Biochemist: How does a nanobody grip a mostly helical patch where acidic side chains sit among histidines, phenylalanines and a leucine? It has to accommodate charge and grease side by side. The target is a DUF3343 domain-containing protein from Megasphaera.

Target sequence: MERYGLILFPETREAMTAEKEGRAHGFTVRIVPTPGKLVASCGFSLRYELSGEEALYHFLQDLFVRTDGWYHVMRQGLSTEYERWK

Starting nanobody: QVQLQESGGGSVQAGGSLTLSCAASGYTDSNLSMGWFRQAPGKENEGVAAIFGGGDLLTYADSVKGRFTISRDNAKDTVYLRMNSLKPEDTAIYYCASKDPRYKFGGPWKYWGQGTQVTVSS

Structural biologist: Every structure here is predicted, and every verdict on binding is computed from those structures rather than measured. Numbering runs sequentially along each chain, with no antibody scheme. Initially, the binder's CDR2 meets target Asp62, Leu63 and Phe64, while CDR3 reaches target His25, His58, Phe59 and Asp62.

Biochemist: The first round puts isoleucine in place of Thr59, a CDR2 residue that hydrogen-bonds to the backbone of target Asp62 and rests against Leu63 and Phe64. What happens?

Structural biologist: Computed binding holds level. Isoleucine keeps both nonpolar contacts without the hydrogen bond, perhaps an even trade. The parent sequence, meaning the best so far, changes only when a mutation improves on it.

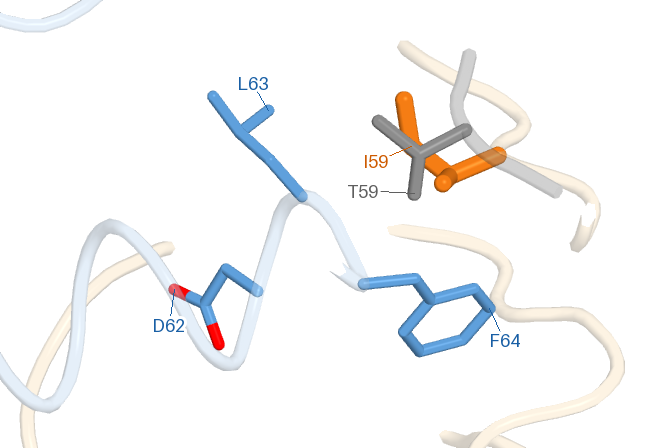
Isoleucine in place of binder Thr59, with the old side chain gray, the new one orange, and target Asp62, Leu63 and Phe64 blue. Only one of the repeated predictions is pictured each time, with dashes for its possible hydrogen bonds; the text counts only contacts that most of the models share.

Biochemist: In CDR3, Pro108 leans on target His58. What about serine in its place?

Structural biologist: Predicted affinity is about the same. Serine finds no lasting partner, but binder Phe37 now meets target Phe64 and binder Leu57 meets target Leu63, which may compensate.

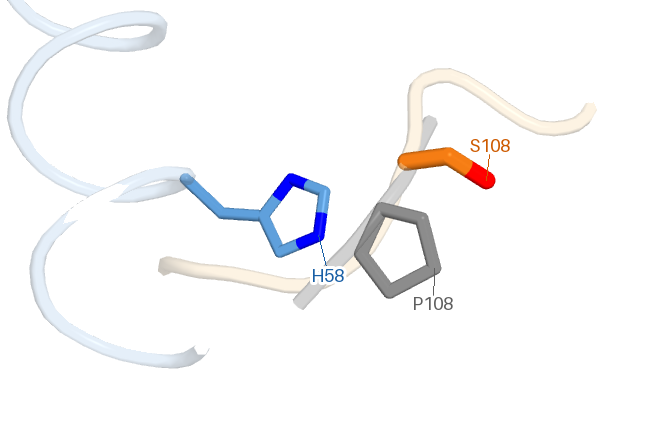
Serine in place of binder Pro108, beside target His58.

Biochemist: And valine in place of Lys99, the CDR3 residue that forms a salt bridge with target Asp62?

Structural biologist: Computed binding goes down sharply, and the nanobody cannot be placed reliably. A short, uncharged side chain cannot make that bridge, the likely cause.

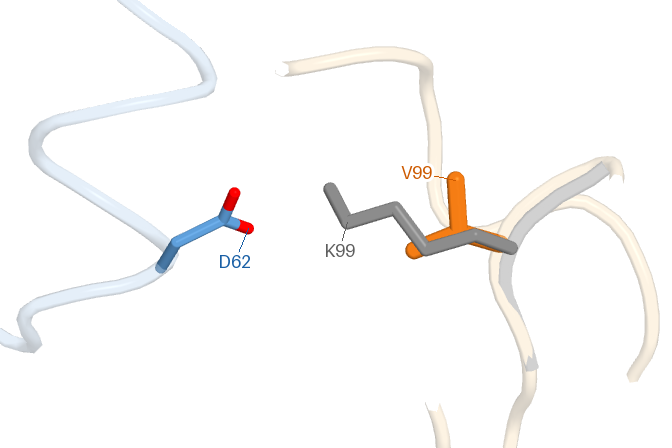
Valine in place of binder Lys99, overlaid on the parent's pose near target Asp62.

Biochemist: What does arginine in place of Lys99 do, facing the same target aspartate?

Structural biologist: It is predicted to weaken binding, with no trustworthy pose. Positive charge alone seems insufficient, so lysine's reach and smaller tip may matter.

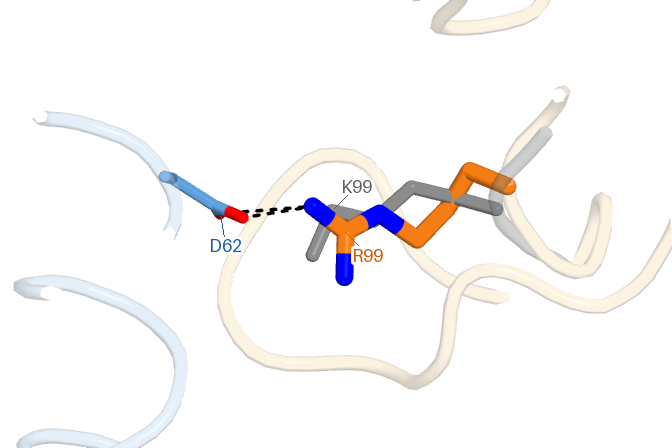
Arginine in place of binder Lys99, with target Asp62.

Biochemist: Phe52 in CDR2 lies against target Asp62. How does lysine fare in its place?

Structural biologist: It comes out behind in the prediction. The docking is uncertain, but a possible charge pair apparently cannot replace the ring's packing.

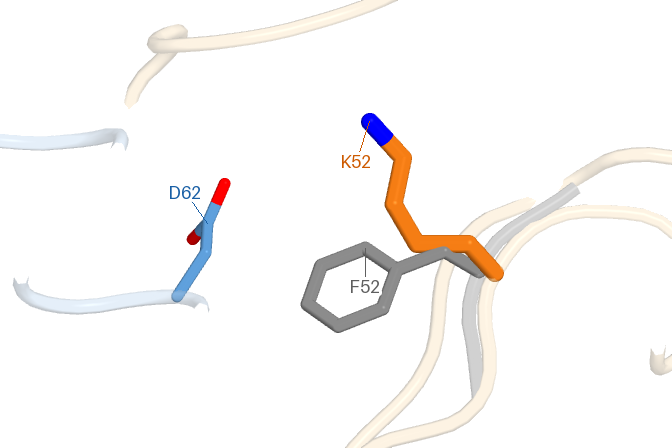
Lysine in place of binder Phe52, superimposed on the parent's pose by target Asp62.

Biochemist: CDR3's Gly106 hydrogen-bonds through its backbone to target Asp62. Suppose arginine takes its place?

Structural biologist: Predicted affinity decreases, and no dependable arrangement emerges. A long, charged side chain may be hard to settle beside the target's aromatic rings.

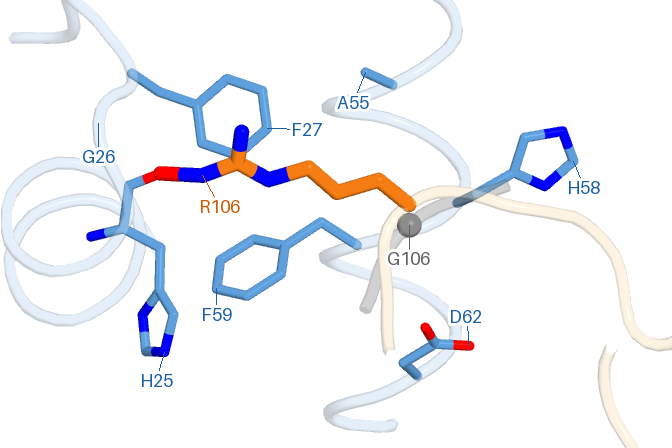
Arginine in place of binder Gly106, among target His25, Phe27, His58, Phe59 and Asp62.

Biochemist: What about tyrosine in place of binder Thr59, against target Asp62, Leu63 and Phe64?

Structural biologist: That mutation is predicted to diminish binding. Without a convincing pose, I can only suggest that the ring is too large for this spot.

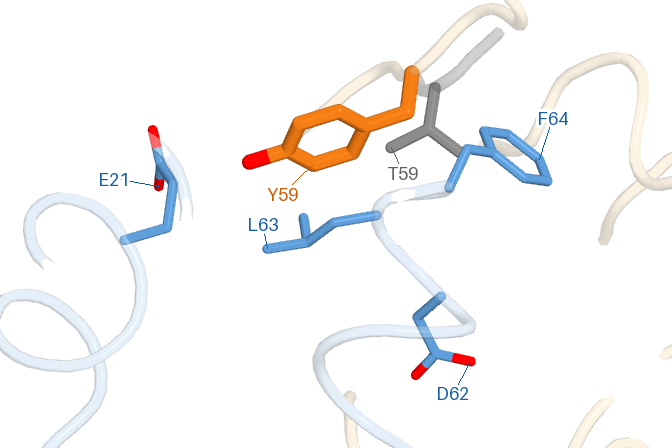
Tyrosine in place of binder Thr59, near target Glu21, Asp62, Leu63 and Phe64.

Biochemist: And tryptophan in place of binder Phe52, the ring touching target Asp62?

Structural biologist: Computed binding goes down, leaving the complex poorly defined. Being aromatic is evidently not enough, and phenylalanine's size may be what fits.

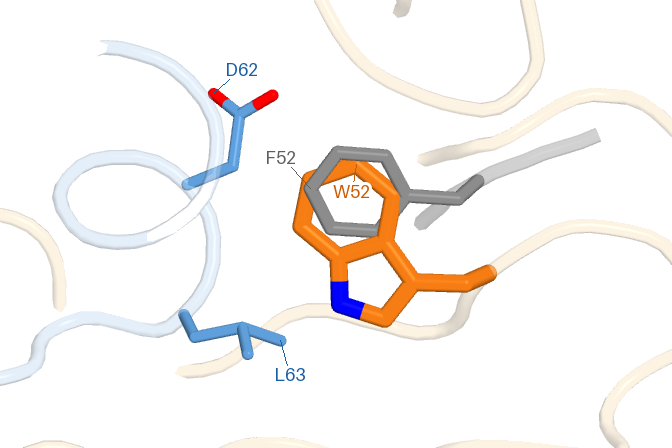
Tryptophan in place of binder Phe52, beside target Asp62 and Leu63.

Biochemist: What follows from glutamate in place of binder Gly106, whose backbone bonds to target Asp62?

Structural biologist: Predicted affinity decreases. The geometry is unresolved, though repulsion between the new carboxylate and that aspartate is plausible.

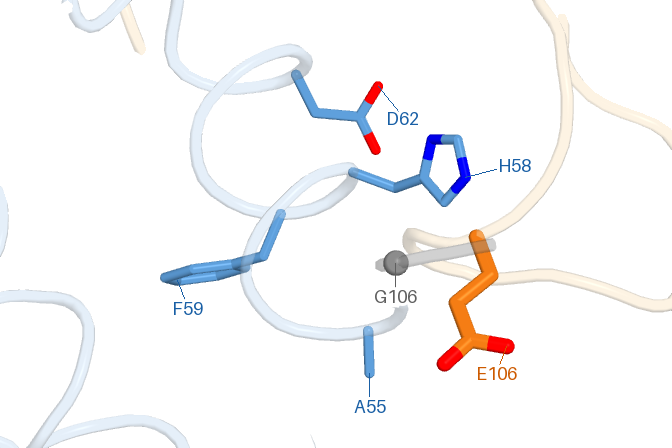
Glutamate in place of binder Gly106, with target Ala55, His58, Phe59 and Asp62.

Biochemist: Phe105 in CDR3 nestles against target His25 and Phe59. How about asparagine in its place?

Structural biologist: In the prediction it comes out behind, with no settled orientation. A small amide probably cannot cover those two rings as phenylalanine does.

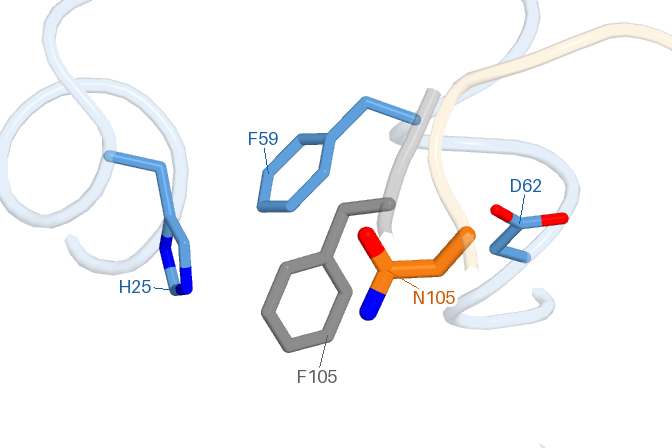
Asparagine in place of binder Phe105, near target His25, Phe59 and Asp62.

Biochemist: And aspartate in place of Phe105, at those same target rings?

Structural biologist: This too is predicted to weaken binding, and the placement is unreliable. Losing the aromatic surface is the likely shared cost, here perhaps joined by repulsion from target Asp62.

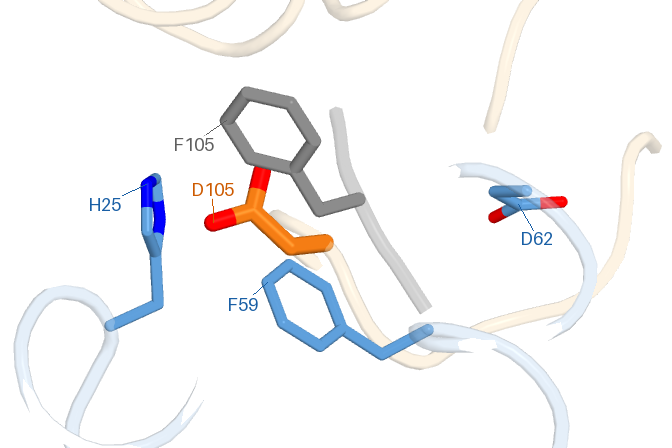
Aspartate in place of binder Phe105, near target His25, Phe59 and Asp62.

Biochemist: This round has threonine in place of binder Gly106, at the backbone link to target Asp62. The result?

Structural biologist: Predicted affinity decreases steeply. No clear pose shows why, but threonine branches right beside the backbone and may distort the loop.

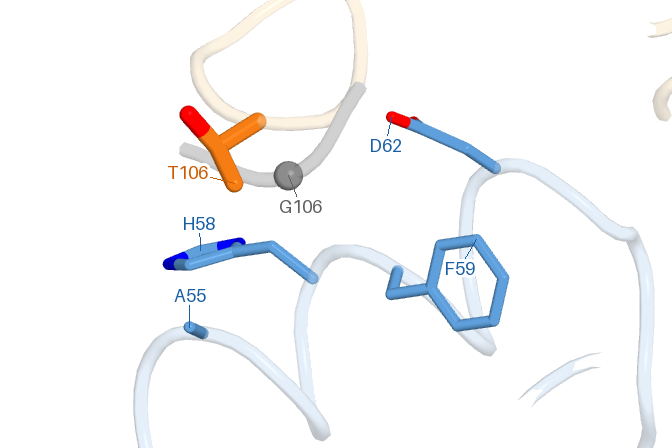
Threonine in place of binder Gly106, with target Ala55, His58, Phe59 and Asp62.

Biochemist: Ala50 in CDR2 only grazes target Phe64. What does tyrosine do in its place?

Structural biologist: Computed binding goes up. Tyrosine presses against target Asp62 and Phe64, and the binder's framework Ala61 also meets Phe64. The ring probably fills space that alanine leaves empty. Tyr50 joins the parent sequence.

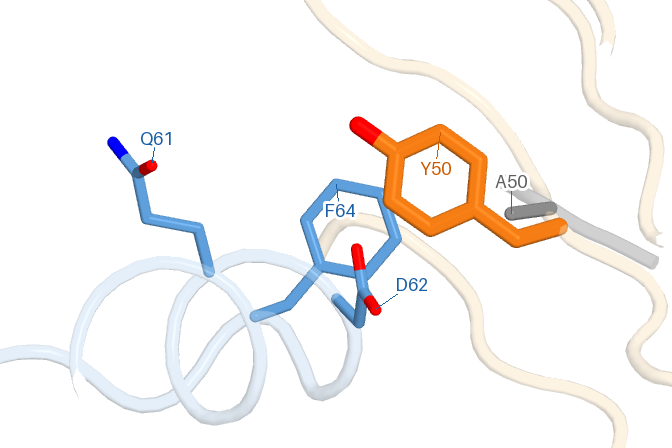
Tyrosine in place of binder Ala50, beside target Gln61, Asp62 and Phe64.

Biochemist: What of threonine in place of Leu57, a CDR2 residue that just brushes target Leu63?

Structural biologist: It draws level with the new parent in the prediction. Threonine makes no consistent contact, and there was probably little to lose. Leucine stays.

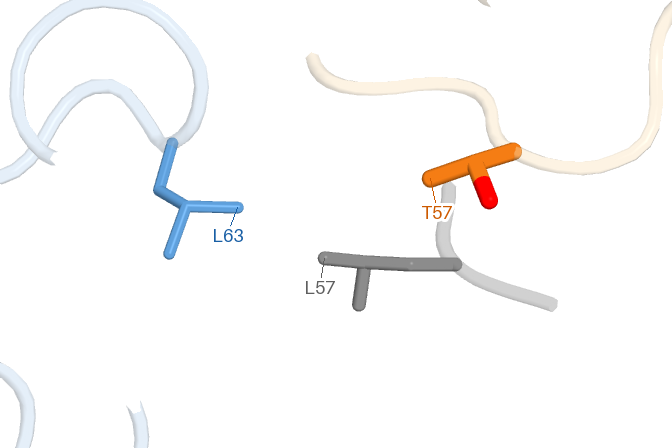
Threonine in place of binder Leu57, near target Leu63.

Biochemist: And methionine in place of binder Gly106, with its backbone bond to target Asp62?

Structural biologist: Computed binding hardly moves, so glycine stays. Methionine keeps the bond and reaches target His25, Phe27 and Phe59, contacts that bring no evident gain. A flexible, uncharged, unbranched chain seems tolerable, although the other substitutions here were made without binder Tyr50.

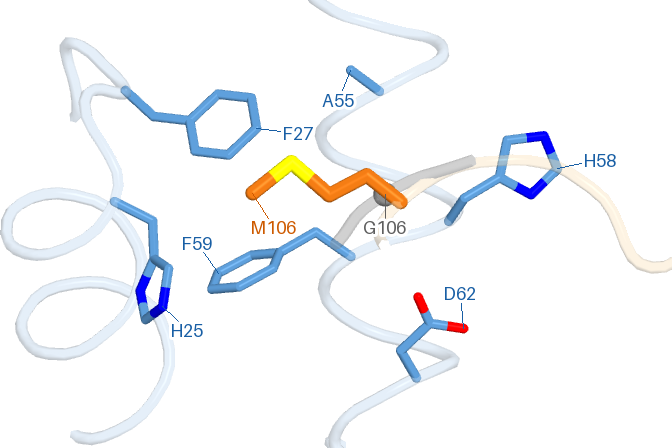
Methionine in place of binder Gly106, among target His25, Phe27, Phe59 and Asp62.

Biochemist: Asn31 in CDR1 has no regular partner on the target. What if aspartate takes its place?

Structural biologist: Predicted affinity is essentially unchanged, and asparagine remains. Aspartate finds no partner either, presumably being too far away.

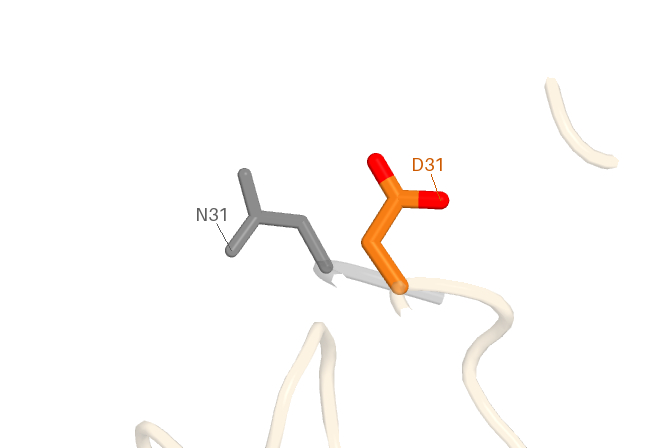
Aspartate in place of binder Asn31, with no target residue near enough to draw.

Biochemist: On the Tyr50 parent, what about isoleucine in place of binder Thr59, which bonds to target Asp62's backbone and touches Leu63 and Phe64?

Structural biologist: This time it is predicted to strengthen binding. Isoleucine again keeps the packing and gives up the hydrogen bond. Binder Trp109 regains the hydrogen bond it had to target Asp62 at the start and also lies against it, while binder Gly106 loses its bond to that residue. Tyr50 is the only difference from the first round, and may create a snugger nonpolar setting around target Phe64. Ile59 is carried forward.

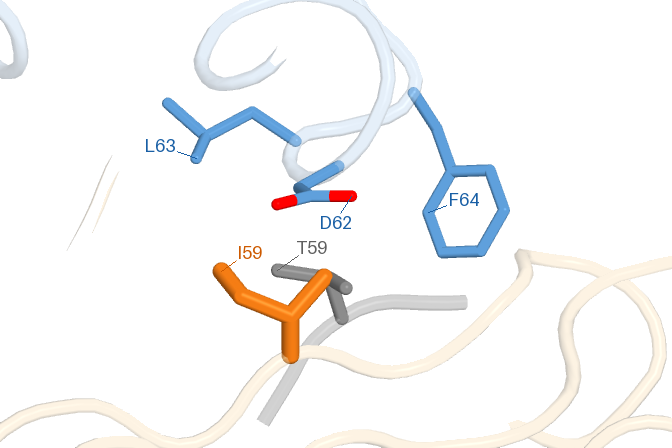
Isoleucine in place of binder Thr59, with target Asp62, Leu63 and Phe64.

Biochemist: Two CDR3 mutations come together: tryptophan in place of Phe105, which contacts target His25 and Phe59, and alanine in place of Gly107, which skims target His58 and Asp62. How do they fare?

Structural biologist: The pair comes out ahead in the prediction, and both are kept. Their partners are unchanged, so the contacts don't explain the gain. A broader ring or a stiffer loop could help, but neither mutation can be credited alone.

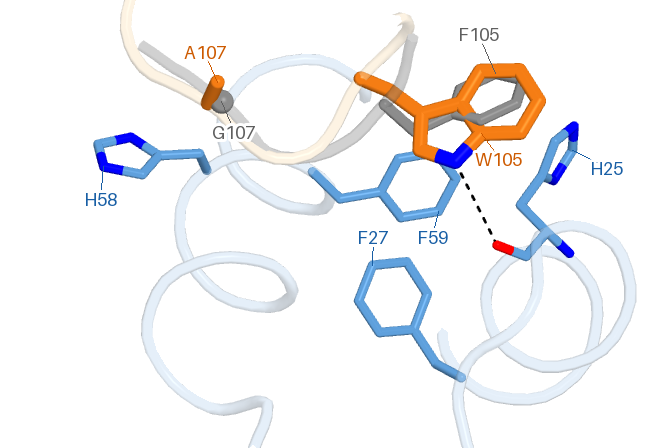
Tryptophan and alanine in place of binder Phe105 and Gly107, near target His25, Phe27, His58 and Phe59.

Biochemist: Which design is best overall?

Structural biologist: The one carrying Tyr50, Ile59, Trp105 and Ala107. It comes out far ahead of the start in the prediction, with a confidently modelled interface.

Final nanobody: QVQLQESGGGSVQAGGSLTLSCAASGYTDSNLSMGWFRQAPGKENEGVAYIFGGGDLLIYADSVKGRFTISRDNAKDTVYLRMNSLKPEDTAIYYCASKDPRYKWGAPWKYWGQGTQVTVSS

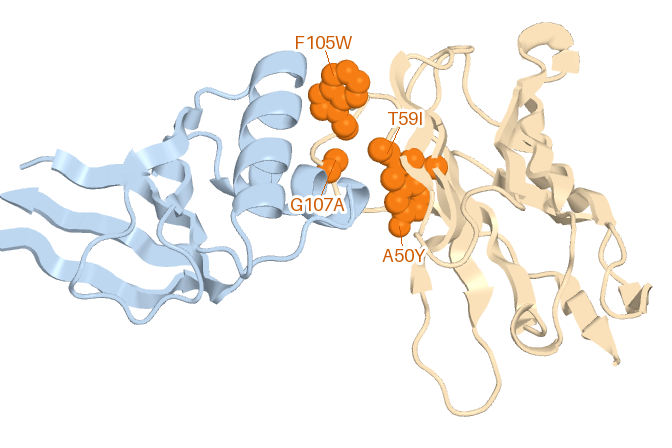
The whole final complex, target pale blue and binder pale orange, with side chains that differ from the start as orange spheres.

Biochemist: So what does this target want from a binder?

Structural biologist: The predictions favor surrounding target Asp62 with a salt bridge from binder Lys99, a hydrogen bond from Trp109, and the rings of Tyr50 and Phe52. They also favor covering the nonpolar surfaces nearby. Binder Tyr50, Ala61 and Ile59 gather at target Phe64, with isoleucine also reaching Leu63 and helping only once tyrosine is present. An aromatic residue at binder position 105, joined by Leu57, covers target His25 and Phe59. Binder Pro108 touches target His58 but seems replaceable.

On the binder, they argue against valine or even arginine at 99, lysine or tryptophan at 52, tyrosine at 59, small polar side chains at 105, and charged or beta-branched ones at 106.